# Mutating a nanobody against a DUF952 protein

Target, a DUF952 domain-containing protein from Alphaproteobacteria: MTTKTAFRLATPDRWSEVMAAGSFAGDPHDVADGFIHLSAADQVEGTLVKHYNDHERLLLVEIDLSALGETVVWEKSRGGALFPHVYGEIPVSAVRGMRHVRRNEEGDWILPADLESRS

Starting binder, a 125-residue nanobody (VHH): QVQLQESGGGTVQPGGSLKLSCSAAPEVVEISPILGWFRQAPGQEREFVAGIIWKVGTAYYADSVKGRFTISRDNAMNAVYLQMNSVKAEDTAVYYCAAKKSVSLDFSPEKFRYWGQGTQVTVSS

Folding the sequences together gives this model.
Amino acid sequence: MTTKTAFRLATPDRWSEVMAAGSFAGDPHDVADGFIHLSAADQVEGTLVKHYNDHERLLLVEIDLSALGETVVWEKSRGGALFPHVYGEIPVSAVRGMRHVRRNEEGDWILPADLESRS
Amino acid sequence: QVQLQESGGGTVQPGGSLKLSCSAAPEVVEISPILGWFRQAPGQEREFVAGIIWKVGTAYYADSVKGRFTISRDNAMNAVYLQMNSVKAEDTAVYYCAAKKSVSLDFSPEKFRYWGQGTQVTVSS
């Protein structure tokens, strides 16, 4: 069994609600698709650019995929690449960490350097 | 357009067995990560019986039916089943197939978007 990590982007306010509830059941777009979207380490920047154009700061939430077991299915998404999809809730006990991400002065997202080493 | 259709209801003696089927329209299965069974006895509210995560087959049960009922699904037939074993008088109810658009494990009836018409199960004493 290989331990793997994937990531969820969220506003701090939204993630506070999740932590208080004890689990994450998805945002409206996850409900529309029927599963929770996560990003692999090398997909985080693409997700930021495509879906978070109007944000300056977000939380990058690290999820332990091994804690989610067979509910994680890697499937093709837009662009043809495989993305981790979660067919179930994500309990807060699966959260390994949370880090802030923000834009630099040029408007580019600054990501933690160690994302891929942790996946 | 029929979205969920139950079948297999009937009369069964206490301790007997019965298998319910639910046929789901392809579009319901496509957008509904969880399908399940509810039941409603006369004068009672609908109560959760069993649920299944369609994609991966993980099953959930109400405490009152654990060990006696089994939920399963057939991806090719777009069908969900409820195998009812060791039935009791208290299992008498109309059984409904239902589907929800969220992976939430809140099995309250108001969280389910799609409902079948129901099939009667009667455990005769």

The site on the target comprised V31 in a helix, V73, E75 and V86 in strands, and the loop residues A25, G34, F35, I36, E70, T71, Y87, G88 and E89. Residues are numbered sequentially along each chain, not by an antibody scheme.

Nothing here was measured: the structures were predicted, and every binding outcome was inferred from them. Each design was made from the best one so far, called the parent, and all mutations were in the binder. The starting nanobody could not be placed on the target with confidence.

## Design 1: V103K and S104T

In terms of predicted binding, V103K with S104T was a step backward from the parent. The pair put a long, charged side chain and an extra methyl group on neighbouring CDR3 positions. Neither parent nor variant had a reliable pose, so contacts could not explain the loss.

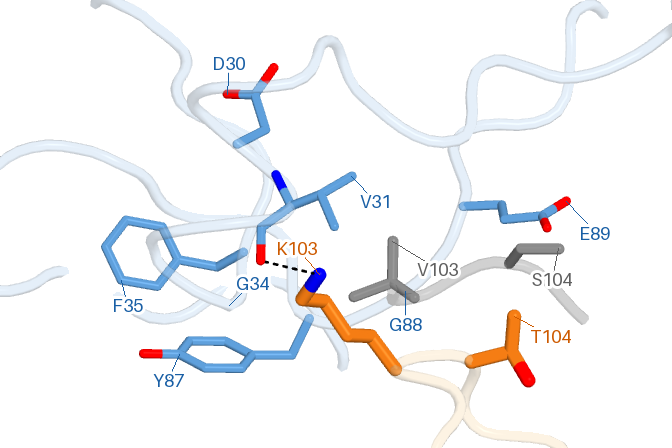
V103K and S104T near target V31, Y87, G88 and E89, with old side chains gray, new ones orange and target residues blue. In every panel, a dashed line is a polar contact in that particular model; the text counts only contacts that most of the models share.

## Design 2: K101E and S104Y

When K101E and S104Y went into the binder, predicted affinity fell. One reversed a charge in CDR3 and the other replaced a small serine with an aromatic ring. With the binder's placement still uncertain, neither could be singled out as the cause.

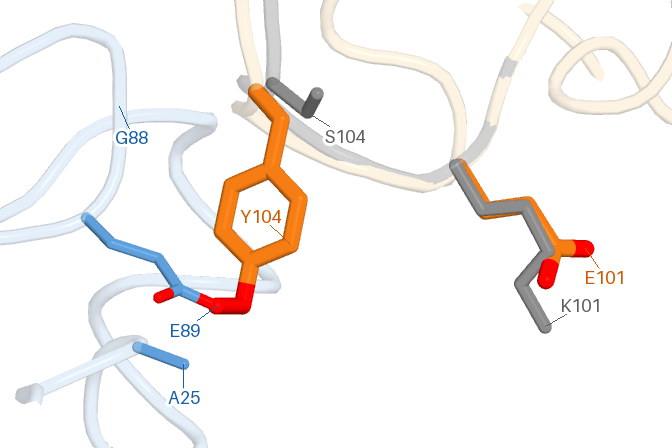
K101E and S104Y with target A25, G88 and E89, the old binder laid onto the new pose.

## Design 3: S102M

Versus the parent, the S102M variant was probably the weaker binder in the model. This CDR3 position lost its hydroxyl and gained a long, flexible, nonpolar side chain. Either size or polarity might have mattered, but there were no dependable contacts to consult.

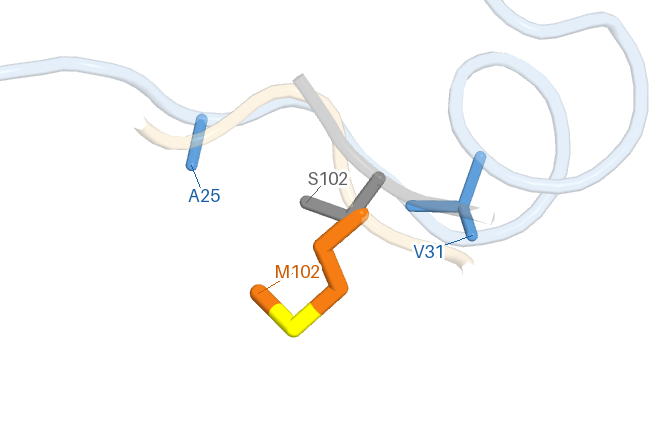
S102M beside target A25 and V31.

## Design 4: K55F and L105K

Carrying K55F and L105K, the binder was expected to attach less firmly. A positive charge gave way to an aromatic ring in CDR2, while a hydrophobic CDR3 residue became positive. Net charge was unchanged, so the location of charged and nonpolar groups may have counted, though no trustworthy pose showed how.

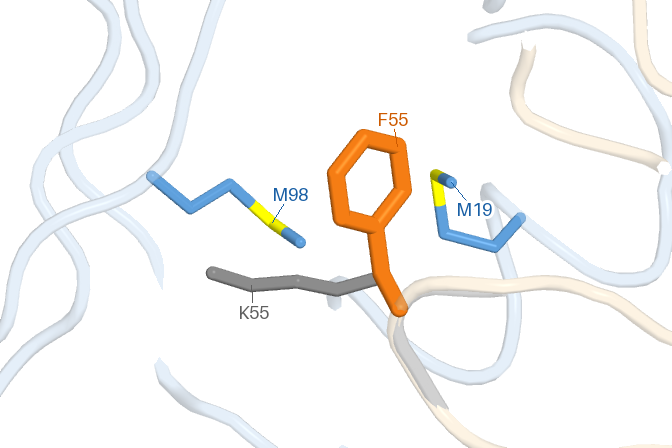
K55F with target M19 and M98, the old binder laid onto the new pose.

## Design 5: D106E

D106E was neither a gain nor a loss in predicted binding. It kept the negative charge at this CDR3 position and extended its reach by one methylene. The pose remained unresolved, and the parent kept its aspartate.

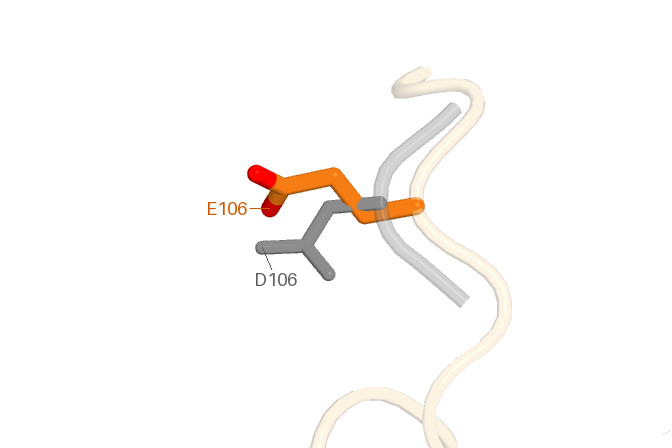
D106E, with no target residue close enough to be drawn.

## Design 6: I53L and S104A

With I53L and S104A in the binder, computed affinity held roughly level. The first moved the branch point of a hydrophobic CDR2 side chain, and the second removed a CDR3 hydroxyl while keeping the residue small. No contacts could be assigned before or after, and neither mutation was kept.

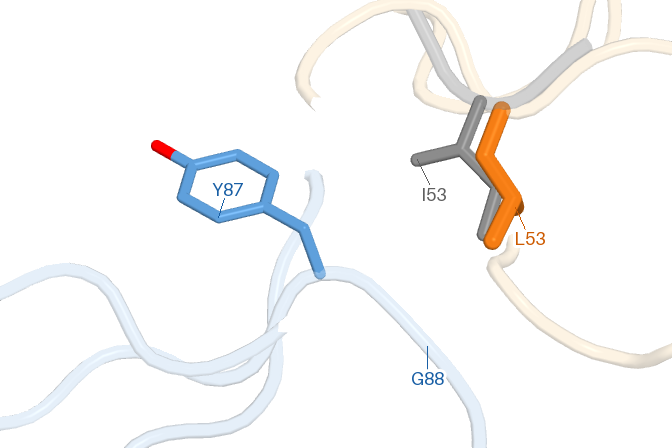
I53L near target Y87 and G88.

## Design 7: S102A

The S102A variant was predicted to be a weaker binder than the parent. Alanine is smaller than serine, so excess bulk could not account for both this result and S102M. The missing hydroxyl was a plausible common cause, although the uncertain pose revealed no partner for it.

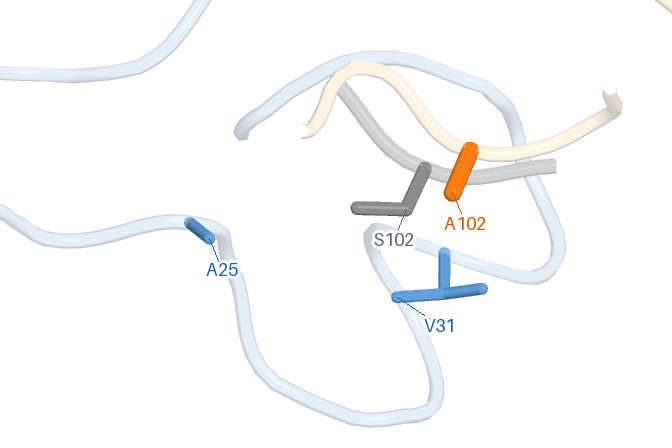
S102A beside target A25 and V31.

## Design 8: S102I

Carrying S102I, the binder was modelled as attaching less firmly, again without a settled pose. Long, small and branched nonpolar side chains had now all fared worse than serine. This suggested that position 102 needed polarity, perhaps to face solvent or support the shape of CDR3.

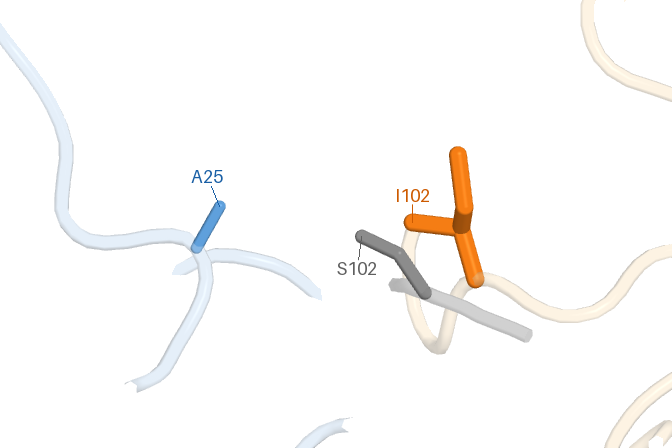
S102I beside target A25.

## Design 9: T58I and K101D

For predicted binding, T58I with K101D was a step down from the parent. The CDR2 threonine became larger and nonpolar, and the CDR3 lysine became acidic. As in design 2, a negative charge at 101 accompanied a loss, but it came with a second mutation both times and no reliable contacts separated their effects.

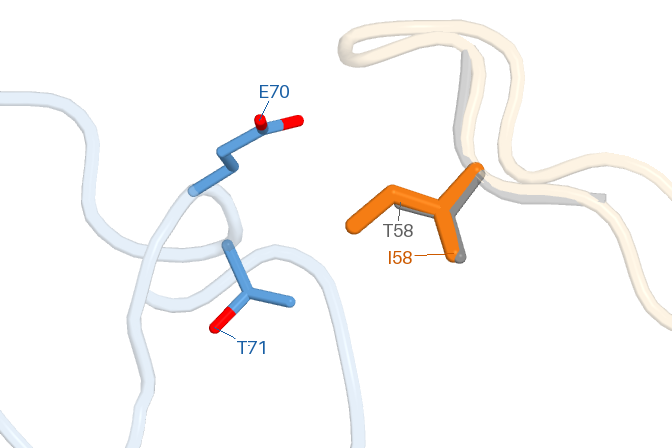
T58I near target E70 and T71.

## Design 10: I53V and K55L

Putting I53V and K55L into CDR2 lowered predicted affinity. The pair shortened one hydrophobic side chain and replaced a charged one with leucine. This was the second loss involving a nonpolar residue at 55, a hint in favor of lysine that the ambiguous pose could not confirm.

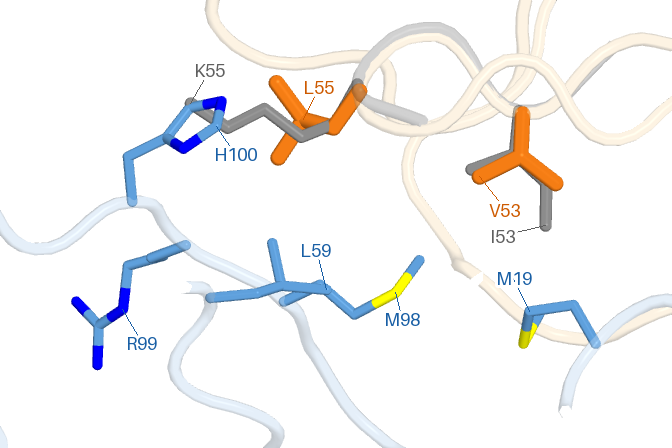
I53V and K55L with target M19, L59, M98, R99 and H100, the old binder laid onto the new pose.

## Design 11: T58S and F112Y

Versus the parent, the variant with T58S and F112Y was probably about as good a binder, by prediction. Both were conservative, removing a methyl group in CDR2 and adding a hydroxyl to a CDR3 ring. The binder still had no well-defined position, and the pair was not carried forward.

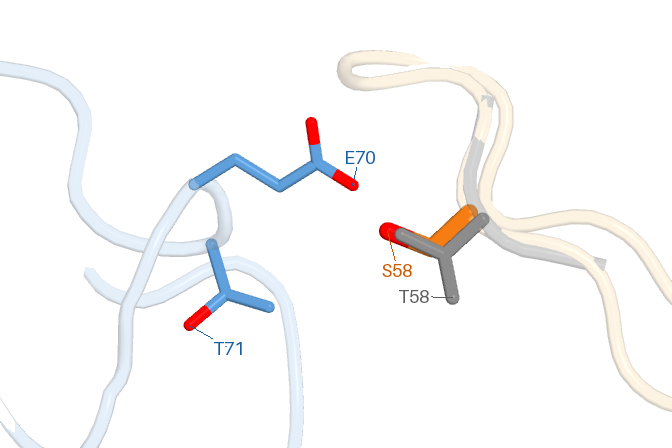
T58S near target E70 and T71.

## Design 12: V56I

With V56I, the binder was expected to hold the target less firmly. The mutation added a single carbon to a branched CDR2 side chain. Space there may have been limited, but without a credible pose no clash could be identified.

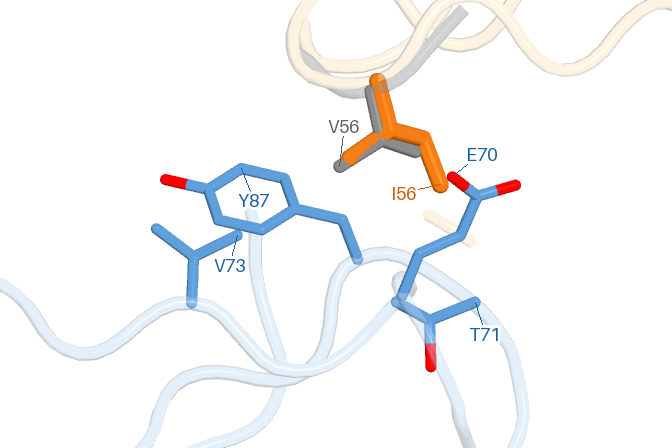
V56I among target E70, T71, V73 and Y87.

## Design 13: L105R and D106Y

In computed binding, L105R with D106Y was a setback. Together they made CDR3 bulkier and more positive, adding a guanidinium group and removing a carboxylate. Like design 4, this placed a basic residue at 105 alongside another change, and the contacts were too uncertain to explain the result. The starting sequence remained the parent.

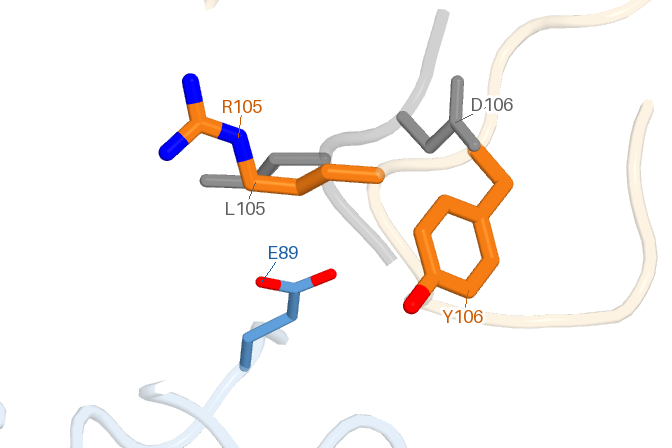
L105R and D106Y near target E89.

## Design 14: V29I and T58V

When V29I and T58V went into the binder, predicted affinity rose. The nanobody also took up a confident pose, which the parent had lacked. I29, in CDR1, made no consistent contact with the target, and V58, in CDR2, only grazed target E70 and T71.

Such light contact did not explain the gain. Valine has nearly the shape of threonine with a methyl in place of the hydroxyl, and isoleucine adds a carbon to valine, so either might have helped to settle a loop. Neither was tested alone, and both passed into the new parent.

In this pose, binder I53 and V56 rested against target Y87. Binder S104 hydrogen-bonded to target E89, and binder L105 both lay against that glutamate and made a backbone hydrogen bond with it.

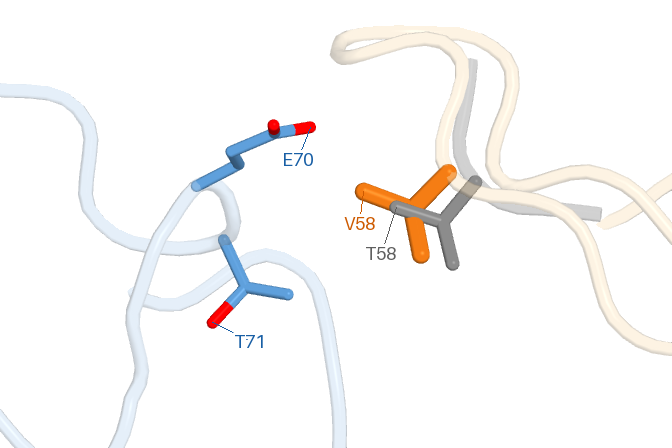
T58V beside target E70 and T71.

## Design 15: S104D

Versus the new parent, the S104D variant was predicted to be a far weaker binder. The serine had hydrogen-bonded to target E89, whereas with aspartate the binder no longer had a dependable pose.

Placing one carboxylate beside another probably turned a favorable contact into repulsion. Loss of the hydroxyl alone was a less convincing explanation, since alanine had been tolerated in design 6, albeit with a second mutation and a different parent.

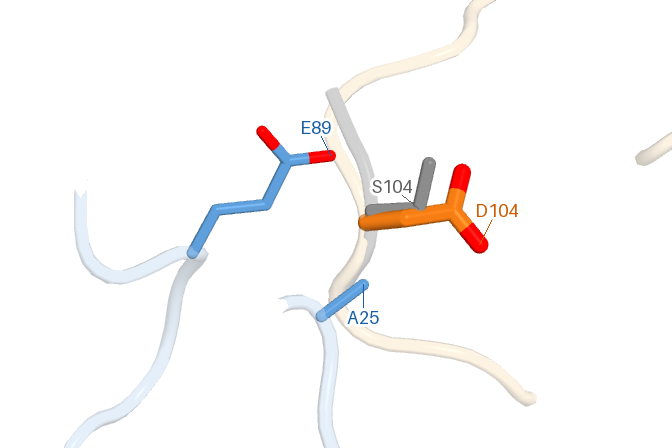
S104D with target A25 and E89.

## Design 16: I53T and L105V

Carrying I53T and L105V, the binder was expected to attach much less firmly. In the parent, I53 had packed against target Y87, and L105 had met target E89 through packing and a backbone hydrogen bond. The variant could not be confidently placed at all.

Threonine offered an aromatic ring less nonpolar surface than isoleucine, and valine had less reach than leucine. Both contacts may have suffered, but the damage could not be divided between them. Design 14 stayed the parent.

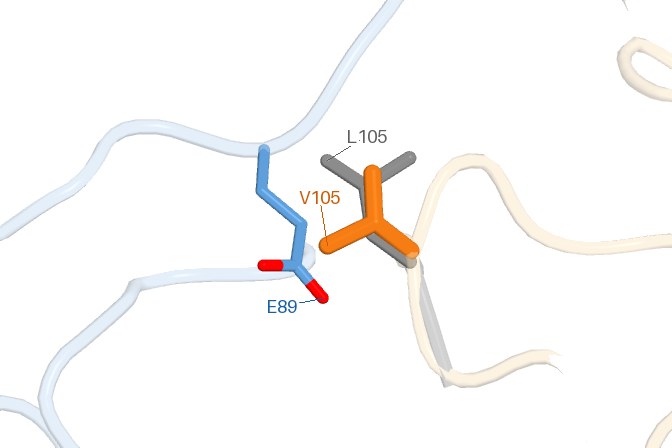
L105V near target E89, the variant laid onto the earlier design's pose.

## Design 17: L105Y

In terms of predicted binding, L105Y was a large improvement over the parent, and it was kept. Leucine had packed against target E89 and made a backbone hydrogen bond with it. Tyrosine preserved both interactions and extended the packing to target G88. Elsewhere, binder V56 lost its contact with target Y87.

Glycine has no side chain, so it leaves backbone exposed for a flat ring to cover, and this broader fit probably supplied the gain. That reading agreed with the losses seen when shorter valine or flexible, charged lysine and arginine occupied 105, although each of those came with another mutation.

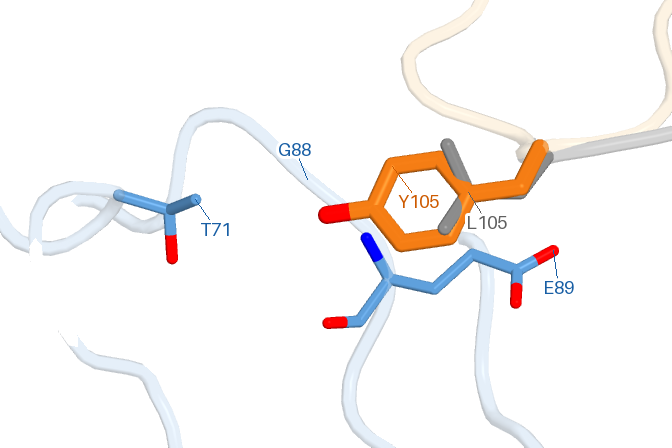
L105Y with target T71, G88 and E89.

## The final design

The best design overall was design 17, carrying V29I, T58V and L105Y. It was predicted to bind far better than the start, with moderate confidence in the modelled interface.

Final sequence: QVQLQESGGGTVQPGGSLKLSCSAAPEVIEISPILGWFRQAPGQEREFVAGIIWKVGVAYYADSVKGRFTISRDNAMNAVYLQMNSVKAEDTAVYYCAAKKSVSYDFSPEKFRYWGQGTQVTVSS

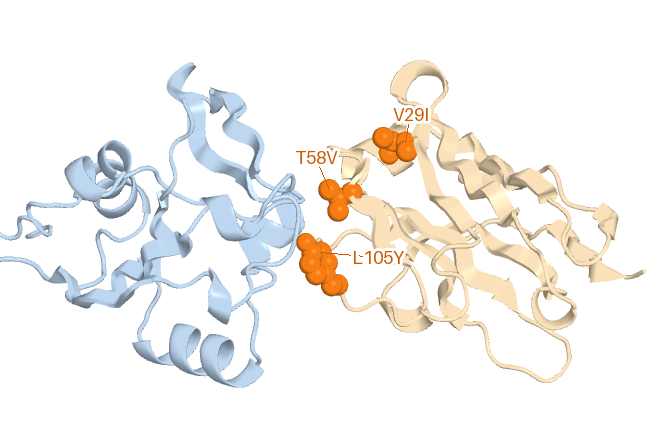
The whole final complex, with the target pale blue, the binder pale orange and the side chains that differ from the start as orange spheres.

## What this target wants from a binder

The predictions favored covering the target's Y87, G88 and E89 loop from both CDR2 and CDR3. The clearest preference was for tyrosine at binder position 105, lying against G88 and E89 with its backbone hydrogen bond intact. Hydrophobic residues at 53 and 103 also carried the interface: I53 met target Y87, and V103 sat among target A25, I36, Y87 and G88.

Lysine suited binder position 55, where its carbon chain lay against target V73 and Y87 and its charged tip formed a salt bridge with E75. Binder K101 packed against target V31, and binder P33, which was never varied, against target G34. The models also favored keeping serine at 102, a small uncharged residue at 104, and I29 and V58 as a pair.

The predictions argued most directly against aspartate at 104, beside target E89, and against nonpolar residues at 102 or isoleucine at 56. Weaker evidence, from paired mutations only, counted against acids at 101, lysine at 103, nonpolar residues at 55, smaller side chains at 53, and short or basic ones at 105.